# Fitting an antibody to an acidic face of a carrier domain-containing protein

The site on this carrier domain-containing protein from Roseobacteraceae poses a mixed chemical problem. Carboxylates are scattered over its strands, helices and loops, among methionines, aromatic rings and exposed backbone. An antibody Fv has to cover the nonpolar patches while finding partners for the polar groups it takes away from water.

Target sequence: MLKFVTDLFKPSAPKPPPPITSTTSMNFDAVEVAPFLTRLTNHPRFELPADVATAIGDGLSDIPVEDTRRWKITCGFDGEDIAMEIEVFMDDVDAPDLYFFSTQAAITEIERELEAFAASMGT

Starting Fv: VH: QVQLVQSGAEVKKPGASVKVSCKASGYNISNYAINWMRQAPGQGLEWMGWIKLKGGDTTYADKFQGRVTFTLDTSISTAYMELSRLRSDDTAVYYCARDAGRHGSLAYWGQGTLVTVSS VL: DVVMTQSPLSLPVTLGQPASISCRSSQSLHNSIYSLFVHWYLQKPGQSPQLLIYLVSLRDSGVPDRFSGSGSGTDFTLKISRVEAEDVGVYYCMQPYETLLTFGQGTKLEIK

Modelled complex:
Amino acid sequence: MLKFVTDLFKPSAPKPPPPITSTTSMNFDAVEVAPFLTRLTNHPRFELPADVATAIGDGLSDIPVEDTRRWKITCGFDGEDIAMEIEVFMDDVDAPDLYFFSTQAAITEIERELEAFAASMGT
Amino acid sequence: QVQLVQSGAEVKKPGASVKVSCKASGYNISNYAINWMRQAPGQGLEWMGWIKLKGGDTTYADKFQGRVTFTLDTSISTAYMELSRLRSDDTAVYYCARDAGRHGSLAYWGQGTLVTVSS
Amino acid sequence: DVVMTQSPLSLPVTLGQPASISCRSSQSLHNSIYSLFVHWYLQKPGQSPQLLIYLVSLRDSGVPDRFSGSGSGTDFTLKISRVEAEDVGVYYCMQPYETLLTFGQGTKLEIK
């Protein structure tokens, strides 16, 4: 009964995630990218897939200087699936700028994490 | 708490140069670009350009190309704007501001530095 | 060169009444992502500018909900549902194009 009823009301595709309405960014050194993204894989509010964090970190060396690459991601946030896009612009050798695109709530939390990361890595 | 604190007011003669400082605190100055604006008395805001440490990029508005130089000193978390060959119409309040990572959403502003160029 | 044209340039308003400020870009943005990068600033008398609205419609922290932004393409609007005395000042829209930032001329809001 549960499986049959669930199948009847299940859309042919997963419920569409909320639309992307906000963005934030930070300028990184290449070695900082994987540590930052890993914070989002076990975060209290985010469930970034660990294989995505690894793929972005490993993929930086494949991005030519002054070029971009974008990852389109389904990410967990507060128990819900949300759309997130992460764009990397390789401004110079090992100088990636990361742009995050998602819902306002998710971006607000990413901004908090970026500001905390920037504060902790200062000196 | 992110804060930008600028150097004090200056009075200059035509033909001189001025160097305005902008000390950042509460974050690593290398993680976000610093933008420079000015505002002549009774006039609107005018963007002068930005500087970004990572990647070593600077962009100057065309009007100021060749007269303005932006620099950063990360050891004291300070950005500088130097404007050369001053003339009376360079009299303005000069502002630094940090982008919040949203392409020109200048969330944090310095208090402004009045530069007076008197003949 | 991108030009941001604000209207009106002077806006006298009676306390408690609505206000609306228009901003028009001289160039149509070709990509939807760039249409998100429209920001509004308020400069109160004797103060530095402060960010008010970012990404067309999002209020900065601490901004009252009587402020709202909207728009797309080349046409953008800032609205104040009920003007208060503390809203006096000059309002600027701003839009980046490529790496260049362009402010509107400013709209001076005054209580009449």
């Amino acid at each position: 009964m549960l499986k049959f009823v669930t199948d009847l009301f299940k859309p042919s595709a997963p419920k569409p995630p909320p639309p992307i309405t906000s963005t934030t960014s930070m300028n990184f050194d290449a070695v900082e990218v994987a540590p930052f993204l890993t914070r989002l894989t076990n975060h209290p509010r985010f469930e970034l897939p660990a294989d995505v964090a690894t793929a972005i970190g490993d993929g930086l060396s494949d991005i030519p200087v002054e070029d971009t690459r974008r990852w389109k991601i389904t990410c967990g946030f507060d128990g819900e699936d949300i759309a997130m896009e992460i764009e990397v612009f390789m401004d110079d050798v090992d100088a990636p700028d990361l742009y995050f695109f998602s819902t306002q709530a998710a971006i607000t939390e990413i901004e908090r994490e970026l500001e905390a990361f920037a504060a902790s890595m200062g000196t | 708490q992110v804060q930008l604190v600028q150097s004090g007011a200056e009075v200059k003669k035509p033909g001189a140069s001025v160097k305005v400082s902008c000390k950042a605190s509460g974050y690593n100055i290398s993680n976000y670009a610093i933008n420079w604006m000015r505002q002549a008395p009774g006039q609107g805001l005018e963007w002068m350009g930005w500087i970004k440490l990572k990647g070593g990029d600077t962009t100057y508005a065309d009007k100021f190309q060749g007269r303005v130089t932006f620099t950063l000193d990360t050891s004291i978390s300070t950005a500088y704007m130097e404007l050369s060959r001053l003339r009376s119409d360079d009299t303005a309040v000069y502002y630094c501001a940090r982008d919040a990572g949203r392409h020109g959403s200048l969330a944090y502003w310095g208090q402004g530095t009045l530069v007076t160029v008197s003949s | 060169d991108v030009v941001m044209t604000q209207s009106p340039l002077s806006l006298p308003v009676t306390l408690g009444q609505p206000a609306s400020i228009s901003c028009r870009s001289s160039q149509s943005l070709h990509n939807s992502i760039y249409s998100l990068f429209v920001h509004w600033y308020l400069q109160k008398p004797g103060q530095s500018p402060q960010l008010l609205i970012y990404l067309v419609s999002l209020r900065d922290s601490g901004v009252p909900d009587r402020f709202s932004g909207s728009g797309s393409g080349t046409d953008f609007t800032l609205k104040i549902s009920r003007v208060e005395a503390e809203d006096v000042g000059v309002y600027y829209c701003m839009q980046p194009y490529e790496t260049l930032l362009t402010f509107g001329q400013g709209t001076k809001l005054e209580i009449k």

Numbering runs sequentially along each chain and follows no antibody scheme. All structures and outcomes here are computed predictions, not laboratory measurements.

In the starting model, heavy Asn31 and Gly101 pair backbone to backbone with target Asn27 and Ser25, while heavy Lys52, Lys54, Arg98 and Arg102 form salt bridges. The light chain rests against target Ser22, Thr23, Phe101 and Gln104. Each round mutates the reference, meaning the best design so far, and is judged against it.

## Round 1: heavy Asn28→Phe

In the prediction, heavy Asn28→Phe looks like a far worse binder than the starting reference. This CDR-H1 asparagine hydrogen-bonds to the backbone of target Met121 and lies against Gly122. A phenyl ring cannot make that bond and may be too bulky here, although the variant has no reliable pose to confirm this.

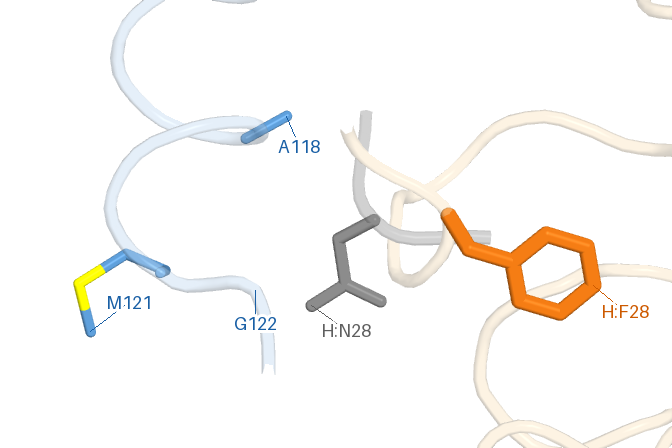
Heavy Asn28→Phe laid onto the earlier pose, with the old side chain gray, the new one orange, and target Ala118, Met121 and Gly122 blue. The close-ups each come from a single predicted structure, whose polar contacts are dashed; the description keeps to bonds found in a majority of the models.

## Round 2: heavy Tyr27→Phe/Ser30→Gly

Given heavy Tyr27→Phe/Ser30→Gly, the antibody is expected to bind far worse. In the reference, heavy Tyr27 only grazes target Glu115 and Ala118, and heavy Ser30 brushes target Asn27. Such faint contacts hardly explain the loss, and the variant cannot be placed with confidence. Glycine may loosen CDR-H1, but the two mutations are not tested separately.

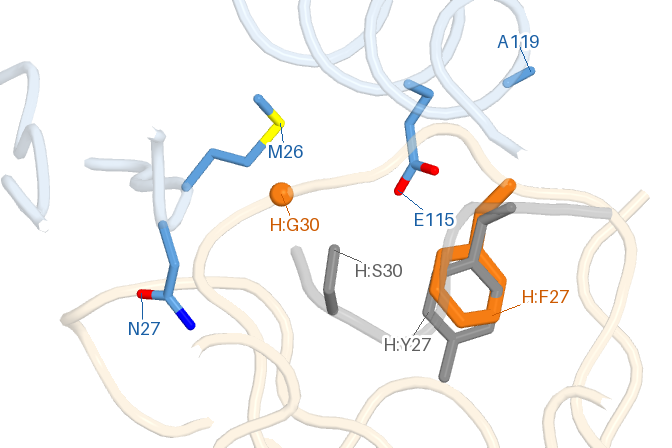
Heavy Tyr27→Phe/Ser30→Gly overlaid on the earlier pose, beside target Met26, Asn27, Glu115 and Ala119.

## Round 3: heavy Tyr32→Arg

The computed binding call for heavy Tyr32→Arg is a large loss. The tyrosine, also in CDR-H1, rests on target Met26, whereas the arginine variant yields no trustworthy pose. Positive charge might seem natural against an acidic target, but the immediate neighbour is a methionine, which probably prefers an aromatic ring.

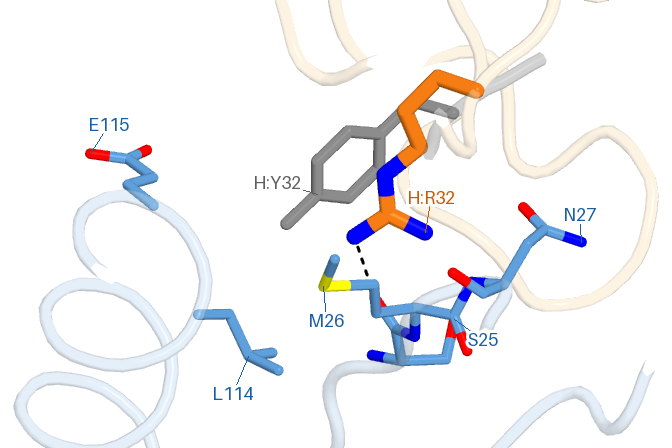
Heavy Tyr32→Arg with target Ser25, Met26, Asn27, Leu114 and Glu115.

## Round 4: heavy Ser30→Asn/light Leu55→Val

Between the reference and heavy Ser30→Asn/light Leu55→Val, the better predicted binder is the reference. Heavy Ser30 scarcely meets target Asn27, but light Leu55 in CDR-L2 sits against target Ser22 and Thr23. The shorter valine might fail to reach that strand. With the variant's pose uncertain and both mutations present, neither can be singled out.

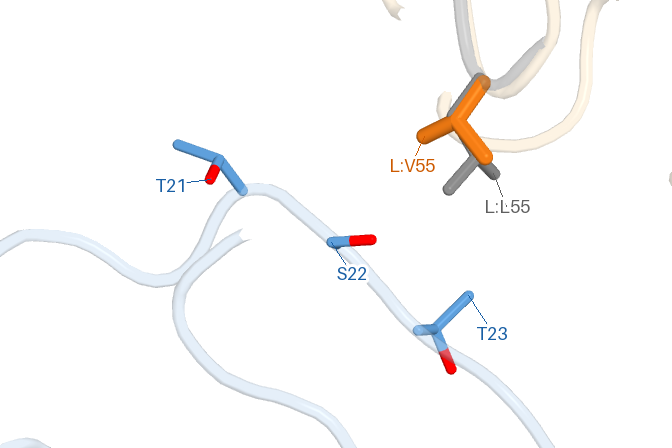
Light Leu55→Val superposed on the earlier pose, next to target Thr21, Ser22 and Thr23.

## Round 5: heavy Leu53→Asn

The heavy Leu53→Asn variant is modelled as a far better binder and becomes the reference. The CDR-H2 leucine has no persistent target contact, while asparagine settles against target Asn27 and hydrogen-bonds to Asp91. A small amide seems well matched to this polar patch.

Elsewhere, heavy Tyr27 closes onto target Ala118. Heavy Asn28 loses its bond to the backbone of target Met121, and heavy Lys54 lifts off target Asn27 and Phe28, costs that are apparently outweighed.

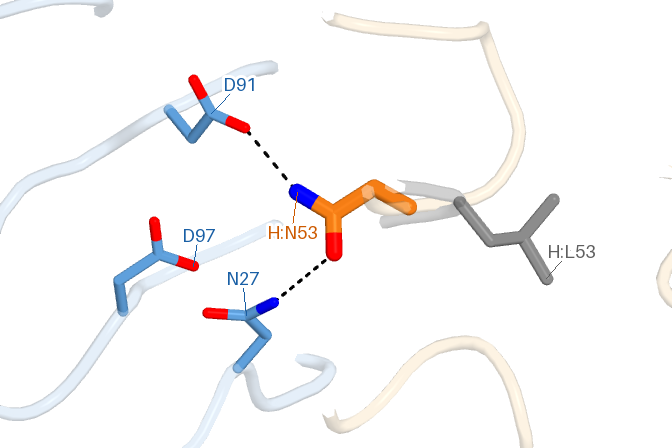
Heavy Leu53→Asn with target Asn27, Asp91 and Asp97.

## Round 6: heavy Asp57→His

With heavy Asp57→His, the antibody is predicted to bind worse. The CDR-H2 aspartate sits close to the like charge of target Asp91. Histidine instead touches and hydrogen-bonds to that residue, and heavy Lys54 gains packing against target Asp29. All of this looks favorable, so the contacts do not explain the result. The aspartate stays.

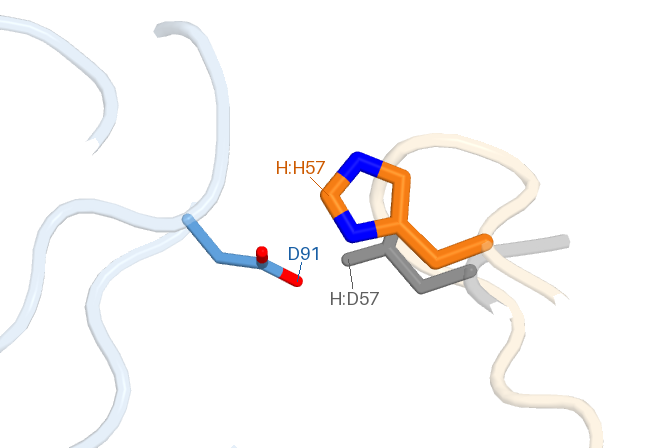
Heavy Asp57→His beside target Asp91.

## Round 7: heavy Ala100→Gln/light Ile33→Met

For heavy Ala100→Gln/light Ile33→Met, the prediction is a large loss of binding. Heavy Ala100 in CDR-H3 just reaches target Thr24 and Glu111, and light Ile33 in CDR-L1 leans on target Phe4 and Phe101. Glutamine could crowd the interface, or flexible methionine could fit the rings less well. No dependable pose emerges, and either mutation may be responsible.

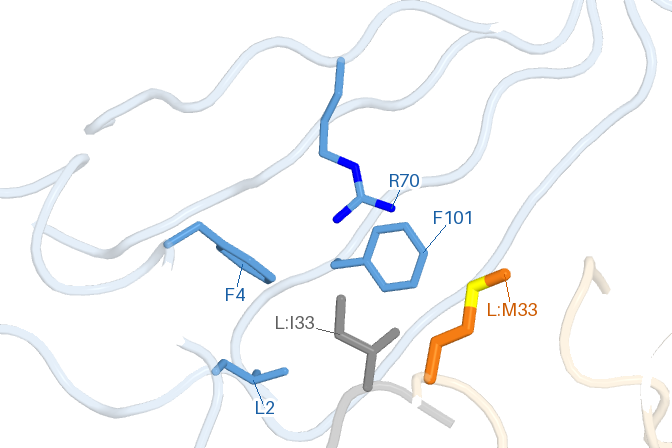
Light Ile33→Met laid onto the earlier pose, with target Leu2, Phe4, Arg70 and Phe101.

## Round 8: heavy Tyr32→Phe

Of the reference and heavy Tyr32→Phe, neither is the better predicted binder, so tyrosine remains. Both rings lie against target Met26. Taken with the arginine result, this suggests that the ring does the work and the hydroxyl is dispensable.

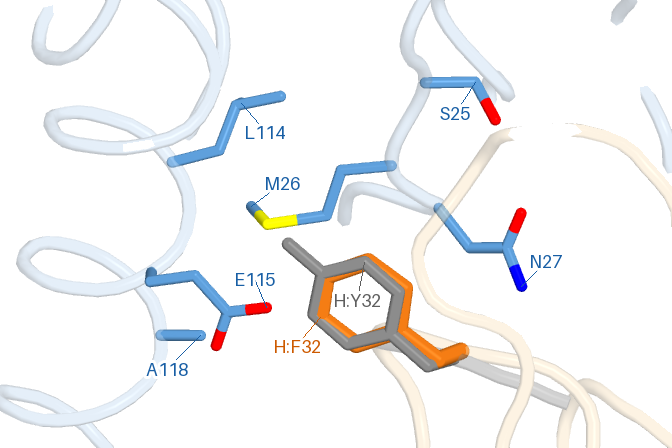
Heavy Tyr32→Phe among target Met26, Leu114, Glu115 and Ala118.

## Round 9: heavy Lys52→Asn

As modelled, heavy Lys52→Asn looks like a far worse binder than the reference. The CDR-H2 lysine forms salt bridges with target Asp91 and Asp97. Asparagine hydrogen-bonds to both and to target Asn27, while heavy Ser30 and Lys54 gain contacts around that same target asparagine. These neutral interactions seem a poor substitute for a positive charge between carboxylates.

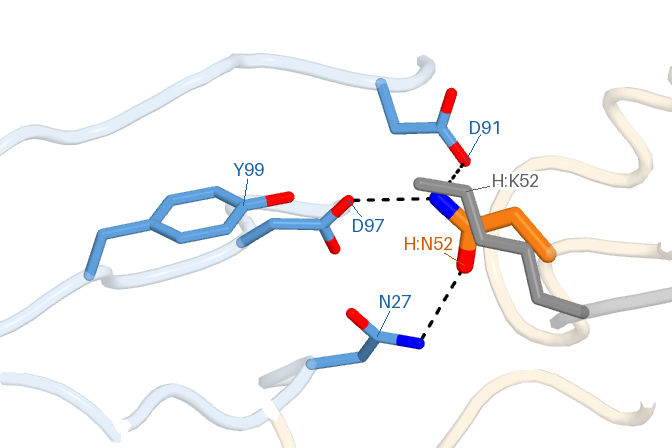
Heavy Lys52→Asn with target Asn27, Asp91, Asp97 and Tyr99.

## Round 10: heavy Gly26→Ala

Given heavy Gly26→Ala, the antibody is expected to bind about as before, and the reference stands. Glycine, at the start of CDR-H1, skims target Ala119 and Thr123; alanine skims only Ala119. At this rim position, a methyl group appears to fit without adding anything useful.

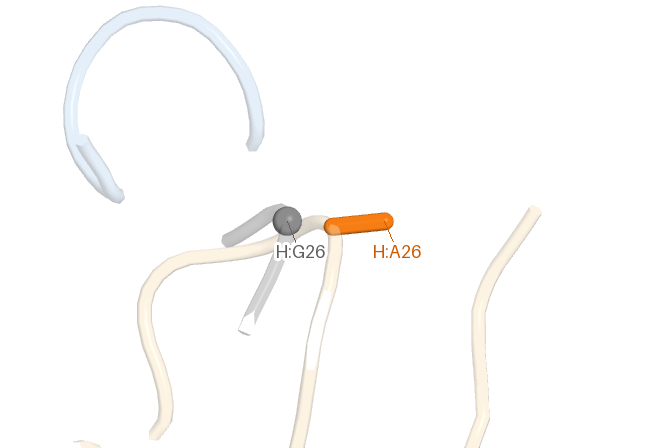
Heavy Gly26→Ala, with no target residue near enough to draw.

## Round 11: heavy Gly26→Thr/light Ile33→Gln

The computed call for heavy Gly26→Thr/light Ile33→Gln is a large loss of binding. The pose shifts, leaving threonine brushing target Glu115 and glutamine without a steady partner, where isoleucine meets target Phe4 and Phe101. Heavy Tyr27 and Asn28 lose contacts with target Ala118 and Met121, although heavy Lys52 and Lys54 gain packing around target Asn27. Lost nonpolar contact in CDR-L1 and strain from a branched residue in CDR-H1 are both plausible causes.

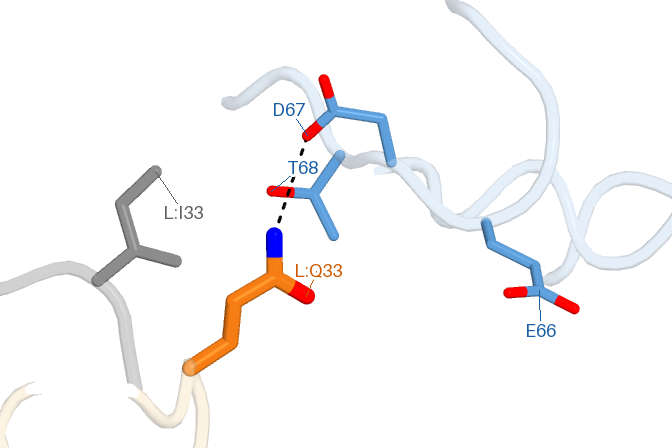
Light Ile33→Gln, with the old binder laid onto the new pose, near target Glu66, Asp67 and Thr68.

## Round 12: heavy Asn31→Lys

Between the reference and heavy Asn31→Lys, the better predicted binder is the variant, which is carried forward. Lysine preserves this CDR-H1 position's backbone pairing with target Asn27 and its packing against Met26 and Ala118. It also reaches target Met121 and forms a salt bridge with Glu32, while the backbones of heavy Ser30 and Lys31 add hydrogen bonds to target Asn27. The likely advantage is a long aliphatic stem that crosses nonpolar surface and delivers its charge to a carboxylate.

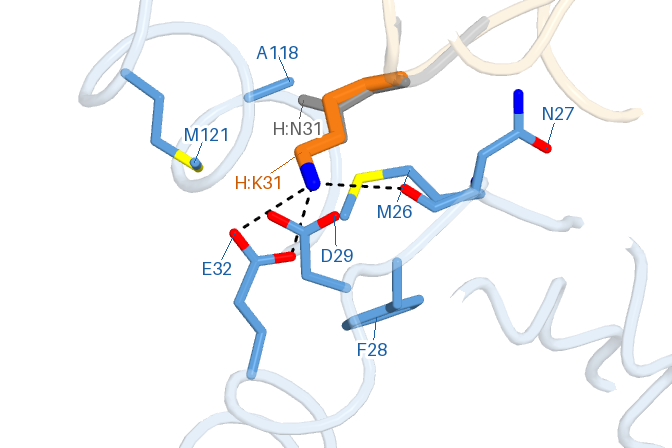
Heavy Asn31→Lys with target Met26, Asn27, Glu32, Ala118 and Met121.

## Round 13: heavy Lys52→Val

The heavy Lys52→Val variant is modelled as a worse binder than the reference. Lysine here pairs with target Asp97, whereas valine only grazes target Asn27 and Asp91. Heavy Lys54 picks up contact with target Ala95, evidently too little to compensate. As with asparagine, the missing charge is the probable cause.

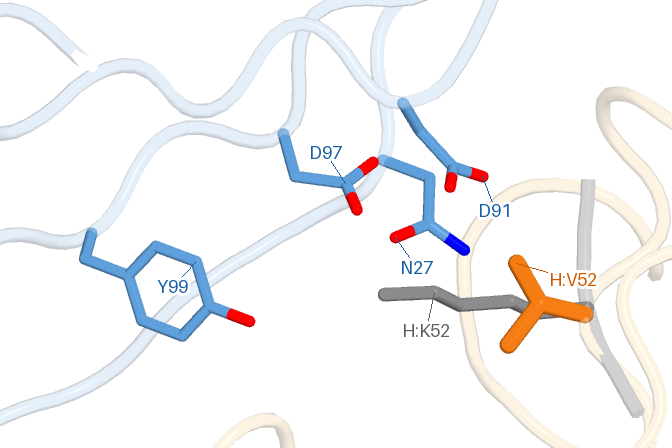
Heavy Lys52→Val beside target Asn27, Asp91, Asp97 and Tyr99.

## Round 14: heavy Gly56→Ser/light Thr99→Tyr

With heavy Gly56→Ser/light Thr99→Tyr, the antibody is predicted to bind better, and both mutations enter the reference. Neither original residue has a lasting target contact. The CDR-H2 serine just reaches target Asp92, the CDR-L3 tyrosine finds no steady partner, and heavy Lys31 loses a backbone hydrogen bond to target Asn27. The contacts leave the gain unexplained, and neither mutation can take the credit alone.

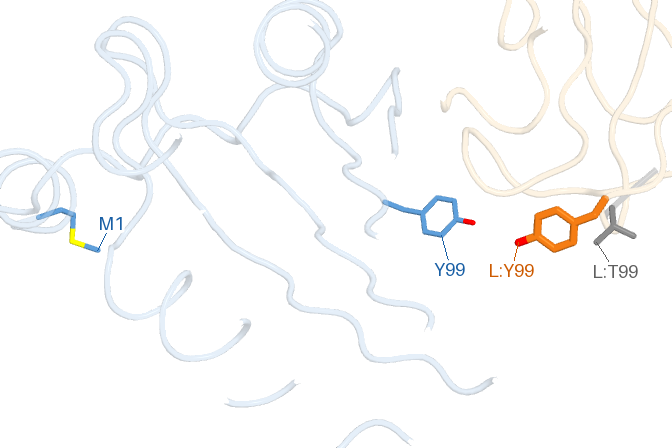
Light Thr99→Tyr with target Met1 and Tyr99.

## Round 15: heavy Tyr32→Phe

On this background, the computed binding call for heavy Tyr32→Phe is essentially no change, so tyrosine is kept. It now lies against target Glu115 as well as Met26. Phenylalanine retains only the methionine contact, while heavy Lys31 regains its backbone bond to target Asn27. Again the hydroxyl seems to matter little.

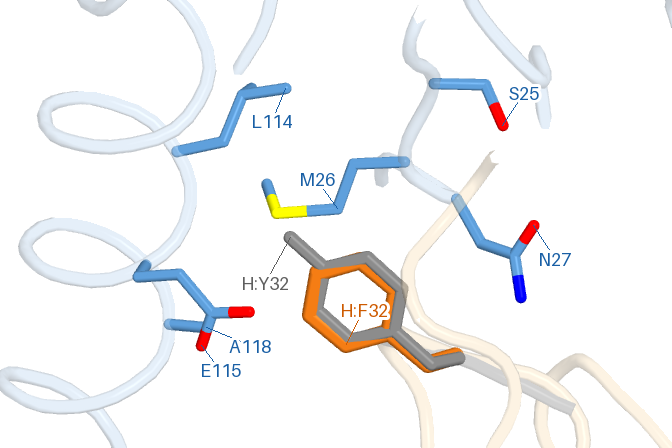
Heavy Tyr32→Phe with target Met26, Asn27, Glu115 and Ala118.

## Heavy Asn31→Lys/Leu53→Asn/Gly56→Ser with light Thr99→Tyr

The best design is the round 14 variant, which carries these four mutations. It is predicted to bind far better than the start, and its interface is modelled with confidence.

Final Fv: VH: QVQLVQSGAEVKKPGASVKVSCKASGYNISKYAINWMRQAPGQGLEWMGWIKNKGSDTTYADKFQGRVTFTLDTSISTAYMELSRLRSDDTAVYYCARDAGRHGSLAYWGQGTLVTVSS VL: DVVMTQSPLSLPVTLGQPASISCRSSQSLHNSIYSLFVHWYLQKPGQSPQLLIYLVSLRDSGVPDRFSGSGSGTDFTLKISRVEAEDVGVYYCMQPYEYLLTFGQGTKLEIK

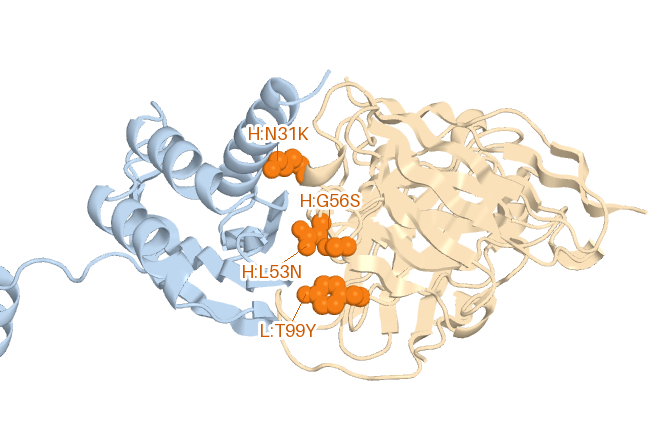
The whole final complex, with the target pale blue, the binder pale orange, and side chains that differ from the start as orange spheres.

## What this target wants

The predictions favor positive charges placed within reach of particular carboxylates: heavy Lys52 at target Asp91 and Asp97, and heavy Lys31 at target Glu32. Heavy Lys54, Arg98 and Arg102 likewise meet target Asp29, Glu115 and Glu111, though no round tests them. Small amides are favored at heavy 53, facing a polar patch, and at heavy 28, beside the backbone of target Met121. Heavy 32 suits an aromatic ring over target Met26, either tyrosine or phenylalanine.

Around these, heavy Lys31 and Gly101 pair with the target backbone, heavy His103 covers target Tyr99, and light Tyr34, Leu55 and Leu58 rest on target Phe101, Thr23 and Gln104. Heavy Ser56 and light Tyr99 are supported only as a pair.

The predictions argue against neutralizing heavy 52, or placing phenylalanine at heavy 28, arginine at heavy 32 or histidine at heavy 57, even though that last mutation removes an apparent repulsion. Replacing heavy Ser30 or light Ile33 also calls for caution, with the caveat that those losses all involve a second mutation.